Researcher: A glutamate on a helix of YlbN, an uncharacterized Bacillus subtilis protein, is held by both backbone and side chains of a nanobody's CDR3 loop.

The target sequence is: MKWTIYQLHQMPKQSFEFDETVELNELTKLNSDIRRISPVRVKGRADIKSKQVSFDFTISGEMLLPCSRTLVDVPYPFEISTKELFIFHHTDDIEDDDVHIVEDDTIDITPIVKEEILLEIPMQIFCESEQEKGAAPQEGKDWQVISEEDKKNQVDPRLAALEKLLKQDDES

The starting nanobody is: QLQLVESGGGLVQAGGSLRLSCTASGFLGRMGWFRQGPGKEREFVASISSSGSNTYYADSVKGRFTISRDNAKNTLYLQMNSLKSEDTAVYYCAARLSDGPRLEGRYLYWGKGTRVTVSS

Backbone model:
């Protein structure tokens, strides 16, 4: 999903909507835990200004990921909402989160879609029911850590190996 | 799966120079160098966009270090000149798929690091 700055500035209303389905099977080569990935739907809107373009979109699909305990394939549906800001030819410090610098007069959101999917992969995934709070939590290592409670210590999947090295003992 | 492998670390006298390399097994977007000194937290050193045209340096290395890349070889470089004892650290190569922000949390791929020791 790529546009030139020329194409964007030719848009009649300085905005457009998109709803594309892309095949991202190369993600299985970028992360070996991805056994399969469905066609990925990328739906959203671009707002075009003279010095910037903003994208607001959702990324949806389904991955097959191995259960951390059994290695059985577990369906993992995802829906990721993101906002991405692209700034043209910027000379000041780039300290802002999620700001992209456009260098070659093209905007390509496909690498961002791939990154967001790879970031969505949980550190651990289990095929077992969570209803058995008393007994079931004993069947894996610390998978019952309830990852949502550790938001400030939540490790991005892409940093898992290095993050453990660098944090030493900061997270579970 | 993509891998990053650093090389070129070693022992060097203060004021000396060293060149680090990082070879990727495939094409990547923004790449960068981070370092962790003894008893310190990991810090940003430098980054370079996928085209090689946008570079950014930490203030502590600006003017002494030069980041570059050779996309034909999938290799990232860090030329380190005028080395100081405070440059002693394990240096990590990192990369992401897009040319997005330089924030550490967005780097998907990391090397195991190469040690640089600057002696006085």
């Amino acid at each position: 999903m790529k546009w030139t700055i020329y194409q964007l500035h030719q848009m009649p209303k300085q905005s457009f909507e998109f709803d594309e389905t892309v095949e991202l099977n190369e993600l299985t080569k970028l992360n070996s835990d991805i056994r399969r990935i469905s066609p990925v739907r990328v739906k959203g809107r671009a707002d075009i200004k003279s010095k910037q373009v903003s994208f607001d979109f959702t990324i949806s699909g389904e991955m097959l990921l191995p259960c951390s305990r059994t290695l059985v394939d577990v369906p993992y549906p995802f829906e990721i909402s993101t906002k991405e800001l692209f700034i043209f030819h910027h000379t000041d410090d780039i300290e802002d989160d999620d700001v992209h610098i456009v260098e070659d007069d093209t905007i390509d959101i496909t690498p961002i879609v791939k990154e967001e999917i790879l970031l969505e992969i949980p550190m651990q995934i289990f095929c077992e029911s969570e209803q058995e709070k008393g007994a079931a939590p004993q069947e894996g290592k610390d998978w019952q850590v309830i990852s949502e409670e550790d938001k400030k210590n939540q490790v991005d999947p892409r940093l898992a190996a290095l993050e453990k090295l660098l944090k030493q003992d900061d997270e579970s | 799966q993509l891998q990053l492998v650093e090389s070129g670390g070693g022992l060097v006298q203060a004021g000396g120079s060293l060149r680090l390399s990082c070879t990727a097994s495939g094409f990547l977007g923004r790449m960068g160098w981070f370092r962790q000194g003894p008893g310190k937290e990991r810090e940003f050193v430098a980054s370079i966009s996928s085209s090689g045209s946008n570079t950014y340096y930490a203030d502590s290395v600006k003017g002494r270090f030069t980041i570059s890349r050779d996309n034909a070889k999938n290799t990232l470089y860090l030329q380190m000149n005028s080395l100081k004892s405070e440059d002693t650290a394990v240096y990590y190569c990192a990369a992401r798929l897009s040319d997005g922000p330089r924030l550490e949390g967005r780097y998907l791929y990391w090397g195991k690091g190469t040690r640089v020791t600057v002696s006085s």

What surrounds that glutamate?

Modeller: It is E115, numbering sequentially along each chain rather than by an antibody scheme. Binder R96, L97 and S98 meet it. Nearby, the target offers hydrophobic L118 and L119, acidic loops, and a strand from V99 to I101. All structures and changes in binding here are computed predictions, not measurements. Each candidate is built on and compared with the reference, the best design so far.

Researcher: What does R106→Y do in CDR3?

Modeller: It scores below the starting design. Arginine forms salt bridges with target D98 and E116, whereas tyrosine hydrogen-bonds to E116 and rests against it and L119. That packing probably cannot replace a positive charge on so acidic a surface.

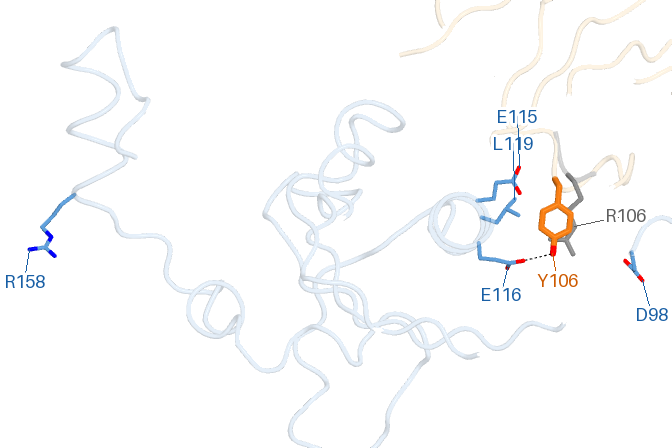
Binder R106→Y, old side chain gray and new orange, with target residues including D98, E116 and L119 in blue. In every panel, a dashed line is a polar contact in that particular model; some don't hold up in repeat predictions, and the text doesn't count them.

Researcher: And L108→V, further along the loop?

Modeller: This candidate is superior by the score and becomes the reference. Leucine touches target E115, L118 and L119, while valine keeps only the leucines, so the shorter side chain may fit that hydrophobic patch more neatly. Elsewhere, binder G100 gains a backbone hydrogen bond to target H100, and binder R106 a salt bridge to E115.

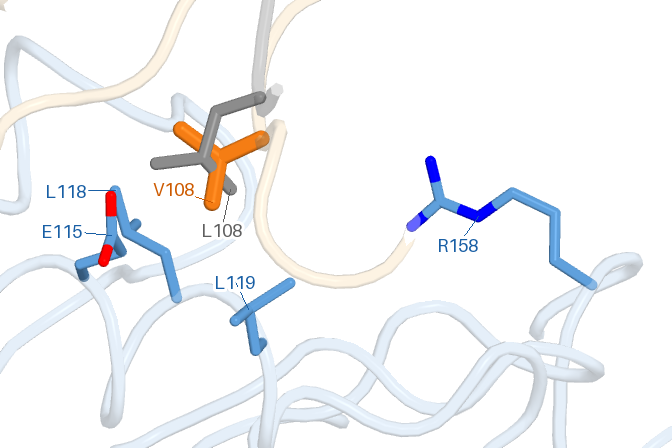
L108→V beside target E115, L118 and L119.

Researcher: How does N54→H fare in CDR2?

Modeller: It scores level with the reference and is not kept. Asparagine only grazes target H90, I101 and E103, while histidine packs and hydrogen-bonds with H90 and E103. Losses elsewhere, including the bond from binder G100 to target H100, may cancel that gain.

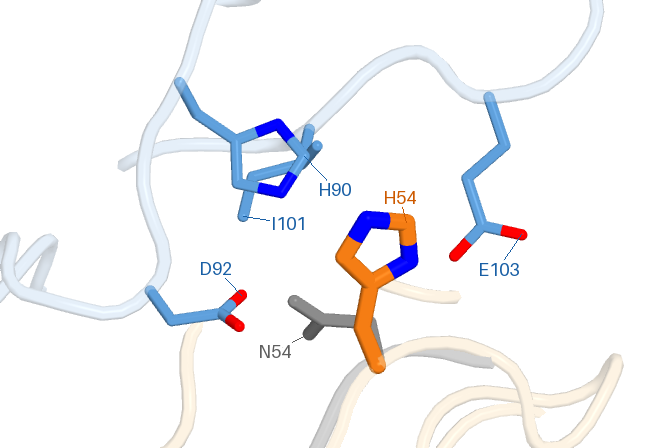
N54→H with target H90, D92, I101 and E103.

Researcher: What about Y107→V in CDR3?

Modeller: It scores above the reference and is carried forward. Tyrosine has no stable contact, and valine merely brushes target L119. Binder S98 gains packing against target I112, but the contacts do not clearly explain the improvement.

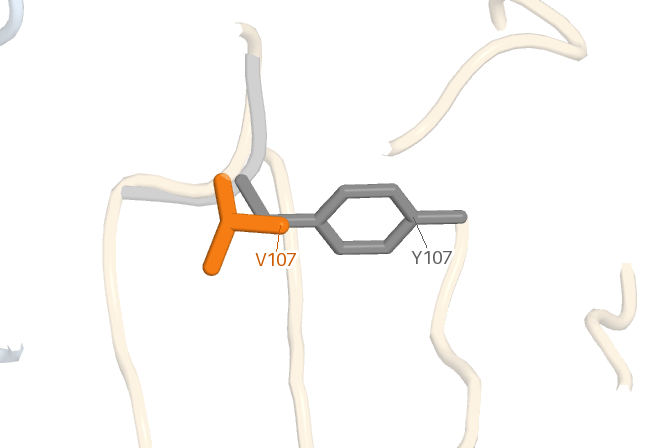
The binder mutation Y107→V, with no target residue close enough to draw.

Researcher: And Y109→M, at the end of that loop?

Modeller: The score is about the same, so tyrosine stays. It lies against target L30 and hydrogen-bonds to its backbone, whereas methionine hardly reaches L30. The binder shifts and its Q1 gains contacts with target K29, which may compensate.

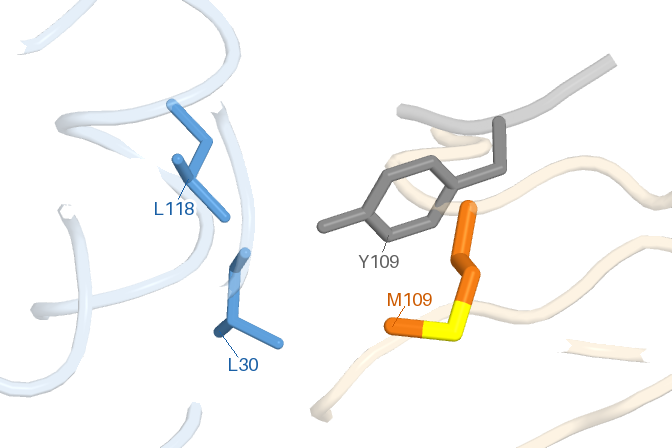
Y109→M near target L30 and L118.

Researcher: What happens with S98→T in CDR3?

Modeller: It roughly ties with the reference, which stands. Threonine preserves serine's hydrogen bonds to target E115 and its packing against P111 and I112, and adds packing on E115. However, the pose shifts, and binder S51 and S53 lose hydrogen bonds to target E103.

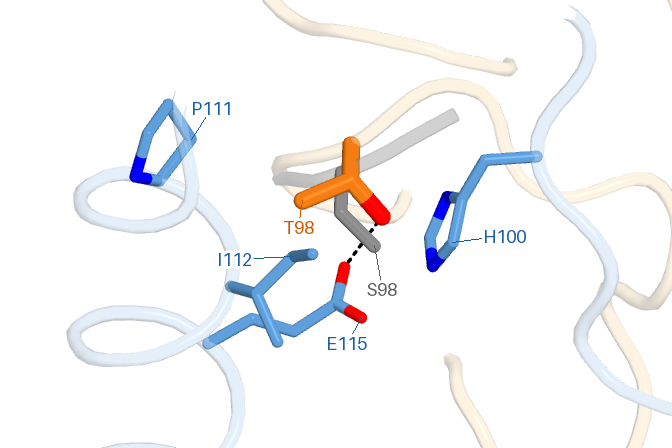
S98→T among target H100, P111, I112 and E115.

Researcher: How about T55→P in CDR2 together with P101→V in CDR3?

Modeller: The pair is superior by the score and becomes the reference. Position 55 has no lasting target contact before or after. At 101, proline leans on target V99; valine keeps that contact, reaches target I101 and forms a backbone-to-backbone hydrogen bond with V99. Valine has the backbone NH that proline lacks, which plausibly helps it pair with the strand, but neither mutation appears alone, so the credit cannot be divided.

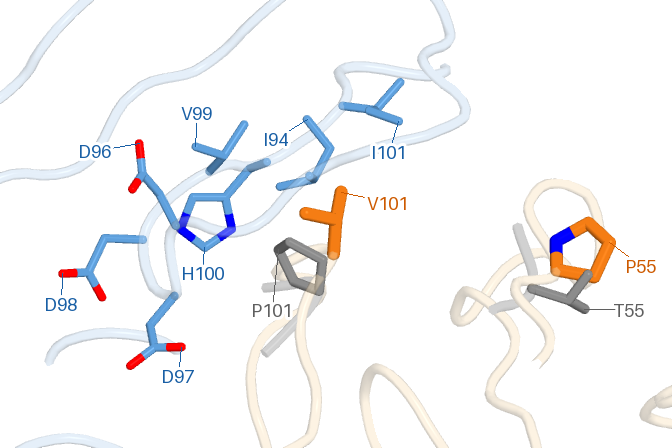
P101→V and T55→P, with target residues including V99, H100 and I101.

Researcher: What do R102→Y and R106→E do together in CDR3?

Modeller: They score far below the reference. Binder R102 forms a salt bridge with target D97, and R106 with target E116; after the mutations, the binder cannot be placed reliably. Removing positive charges and adding a negative one probably repels this acidic site, though each mutation's share is unknown.

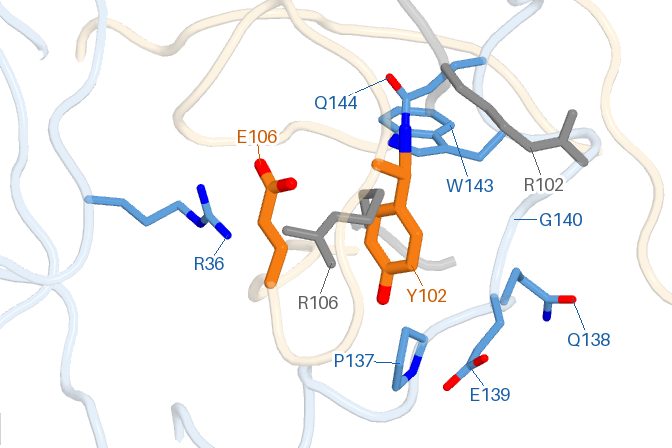
R102→Y and R106→E, with target residues including R36, E139 and W143.

Researcher: And S53→T in CDR2?

Modeller: By the score it is far inferior. Serine lightly touches target E103, and threonine holds no steady contact. The binder shifts, and its S49 and S51 lose their hydrogen bonds to E103. The added methyl may disturb the turn that positions them.

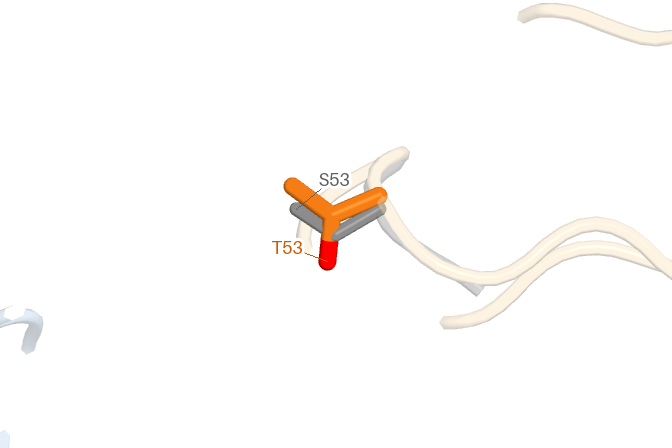
The binder mutation S53→T, with no target residue within drawing range.

Researcher: What comes of V101→K in CDR3?

Modeller: It falls far below the reference. Valine pairs with the backbone of target V99 and packs against V99 and I101, while the lysine candidate has no dependable pose. Despite the acidic neighbourhood, this spot seems to prefer a compact nonpolar side chain.

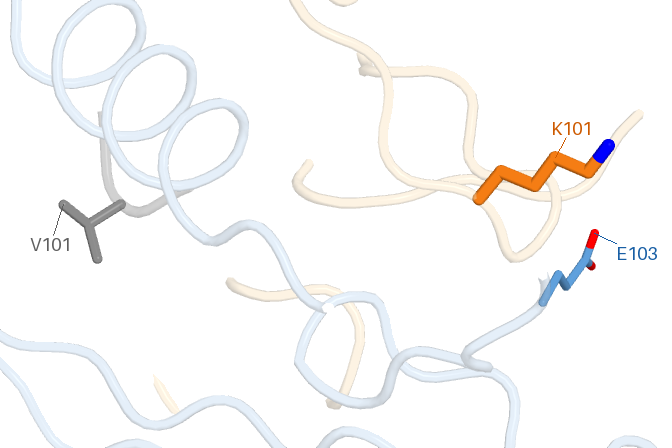
V101→K with target E103.

Researcher: Back in CDR2, what about N54→S?

Modeller: That is far inferior by the score. In this reference, asparagine hydrogen-bonds to target H90; with serine, the binder's placement is uncertain. Histidine also reaches H90 and is tolerated in an earlier reference, so serine may be too short.

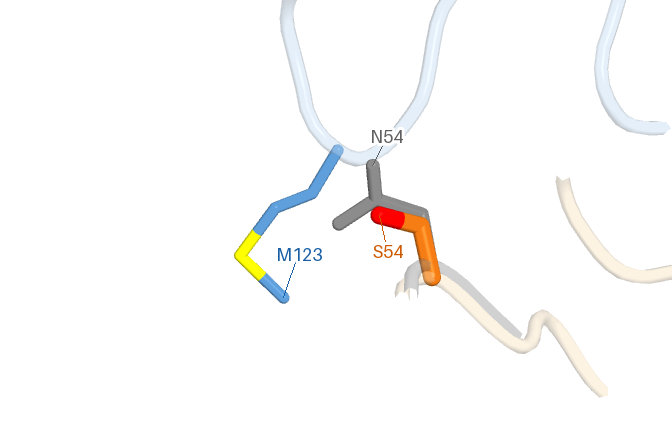
N54→S with target M123.

Researcher: And L103→F in CDR3?

Modeller: The score is essentially unchanged, and leucine stays. Neither side chain makes a persistent target contact, which probably explains why the larger ring matters so little.

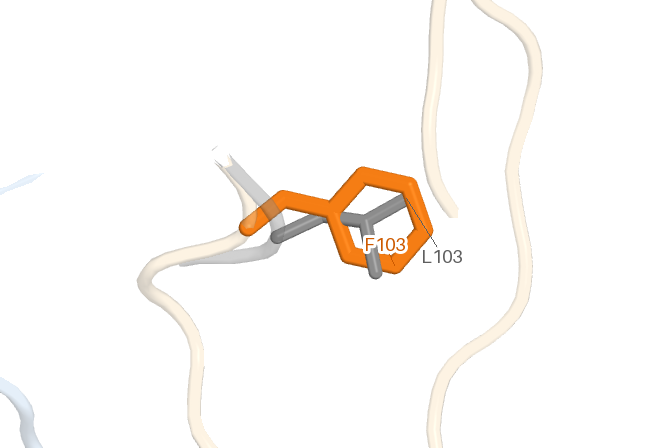
The binder mutation L103→F, with no target residue near enough to show.

Researcher: How does L97→Q combined with R106→V fare?

Modeller: This candidate scores far below the reference. Binder L97 lies against target K114, E115 and L118, and binder R106 pairs with E116. The mutated binder sits differently, with glutamine grazing target R35 and valine against target V72 and W143. Lost hydrophobic packing, lost charge or both could be responsible.

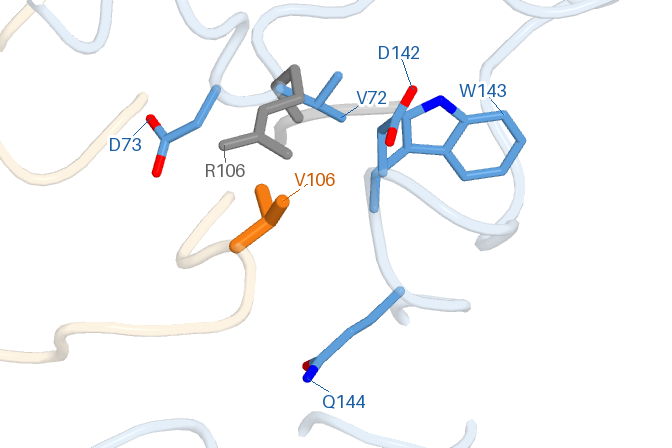
R106→V with target residues including V72 and W143.

Researcher: What does S98→T do on the current reference?

Modeller: Here it is inferior by the score. Threonine again keeps the contacts with target P111, I112 and E115, but binder S49, N54 and Y56 lose hydrogen bonds to target E103, H90 and T91, respectively. In both backgrounds, accommodating the methyl seems to cost contacts around CDR2.

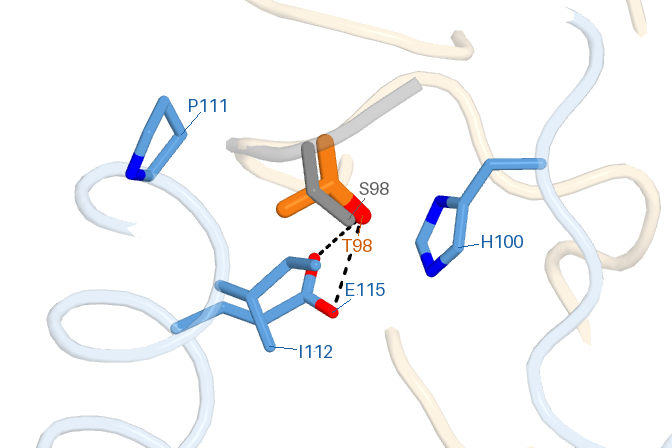
S98→T beside target P111, I112 and E115.

Researcher: And R96→P, near the start of CDR3?

Modeller: It scores far below the reference. Arginine packs against target E115 and forms a salt bridge with it, whereas proline meets target R35 in a different pose. Proline removes the charge and restricts the backbone, and either could unseat the loop.

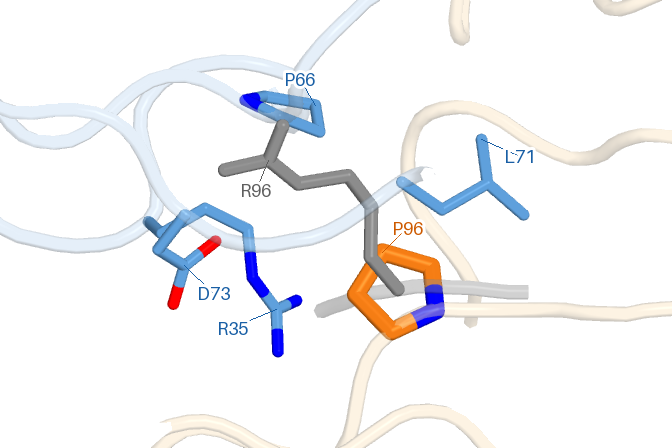
R96→P with target R35, P66, L71 and D73.

Researcher: What about S51→H in CDR2?

Modeller: It comes out about even and is not adopted. Serine's hydrogen bond to target E103 gives way to histidine packing against E103 and D104, apparently a fair exchange.

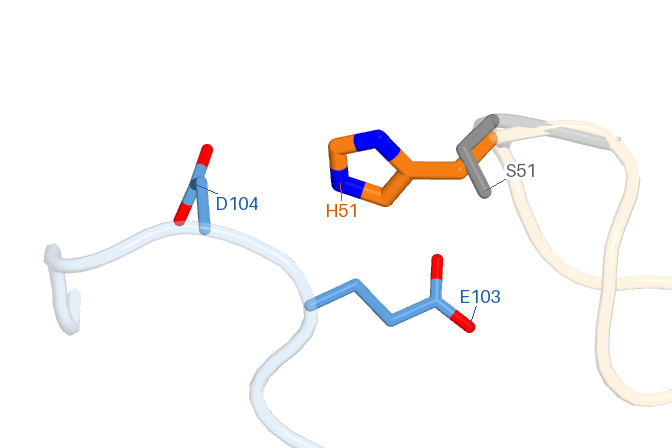
S51→H next to target E103 and D104.

Researcher: How does R106→Y fare in the current background?

Modeller: It is far inferior by the score. The salt bridge to target E116 disappears, and the binder takes another pose, with tyrosine against target W143 and A160. Every candidate that replaces this arginine scores below its reference, which suggests that its charge helps hold the loop at the site.

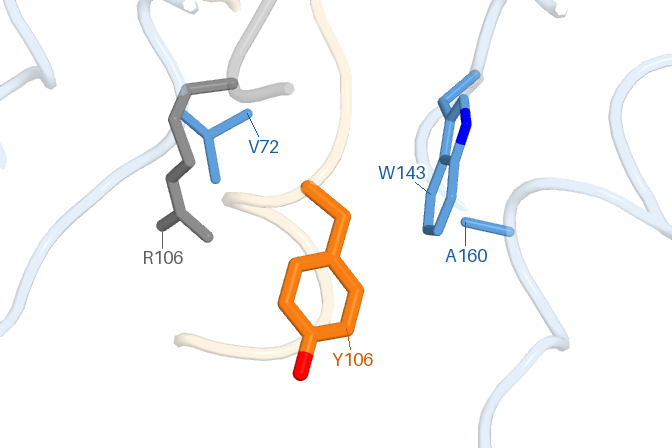
R106→Y with target V72, W143 and A160.

Researcher: And G100→A, in the middle of CDR3?

Modeller: The candidate lands far below the reference. Glycine's backbone hydrogen-bonds to target H100, while alanine has no stable contact and the pose changes. The loop may need a backbone shape, or a close approach, that a methyl group prevents.

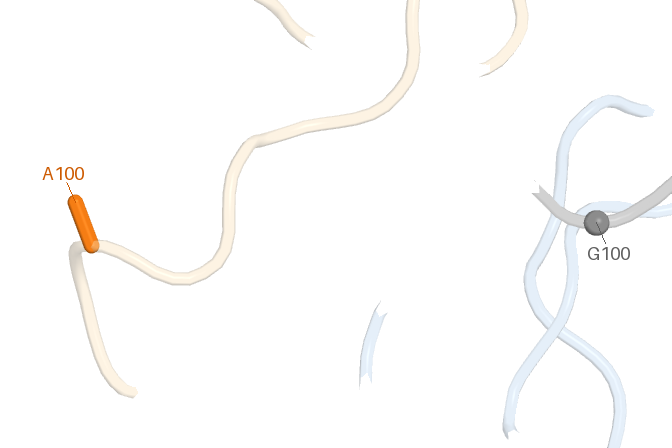
The binder mutation G100→A, with no target residue close enough to appear.

Researcher: What does V108→A do?

Modeller: By the score, it is far inferior. Valine covers target L118 and L119, whereas alanine only skims E115, and binder N54 and Y56 lose their hydrogen bonds too. Taken with the leucine result, this suggests a preferred size: alanine is too small to reach the patch, and leucine fits less well than valine.

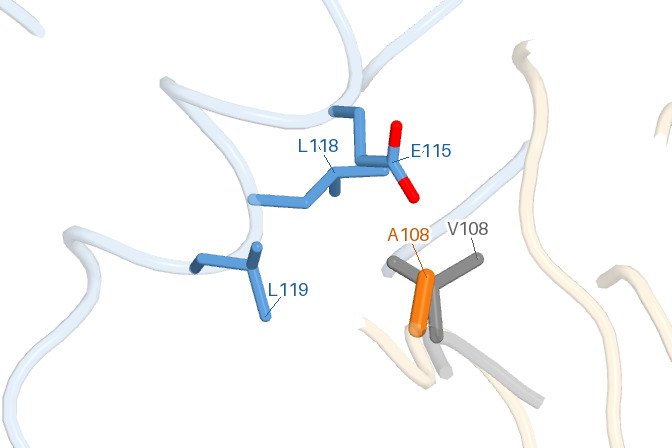
V108→A beside target E115, L118 and L119.

Researcher: Which design is best overall?

Modeller: The one carrying T55→P, P101→V, Y107→V and L108→V. It scores far above the start, and its interface is predicted with confidence.

Its sequence is: QLQLVESGGGLVQAGGSLRLSCTASGFLGRMGWFRQGPGKEREFVASISSSGSNPYYADSVKGRFTISRDNAKNTLYLQMNSLKSEDTAVYYCAARLSDGVRLEGRVVYWGKGTRVTVSS

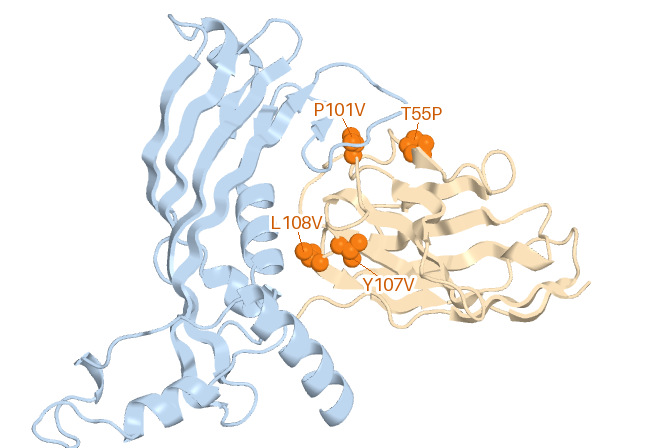
The whole final complex, with the target pale blue, the binder pale orange and the side chains that differ from the start as orange spheres.

Researcher: So what does this target want from a binder?

Modeller: The predictions favor a CDR3 that engages both helix and strand. At the helix, they favor arginines at binder 96 and 106 for target E115 and E116, serine at 98 to hydrogen-bond with E115, and valine at 108 over target L118 and L119. Binder L97 adds hydrophobic packing and R102 pairs with target D97, although neither is changed alone. At the strand, they favor glycine at binder 100 and a compact nonpolar residue at 101 whose backbone can pair with target V99.

In CDR2, they favor small polar residues facing target E103, and a side chain at binder 54 long enough to hydrogen-bond with target H90. Binder positions 51, 103 and 109 tolerate the replacements tried, without gain. The predictions disfavor removing the interface arginines, putting lysine at 101, adding a methyl at 53 or 100, and shrinking 54 or 108, while threonine at 98 is neutral at best.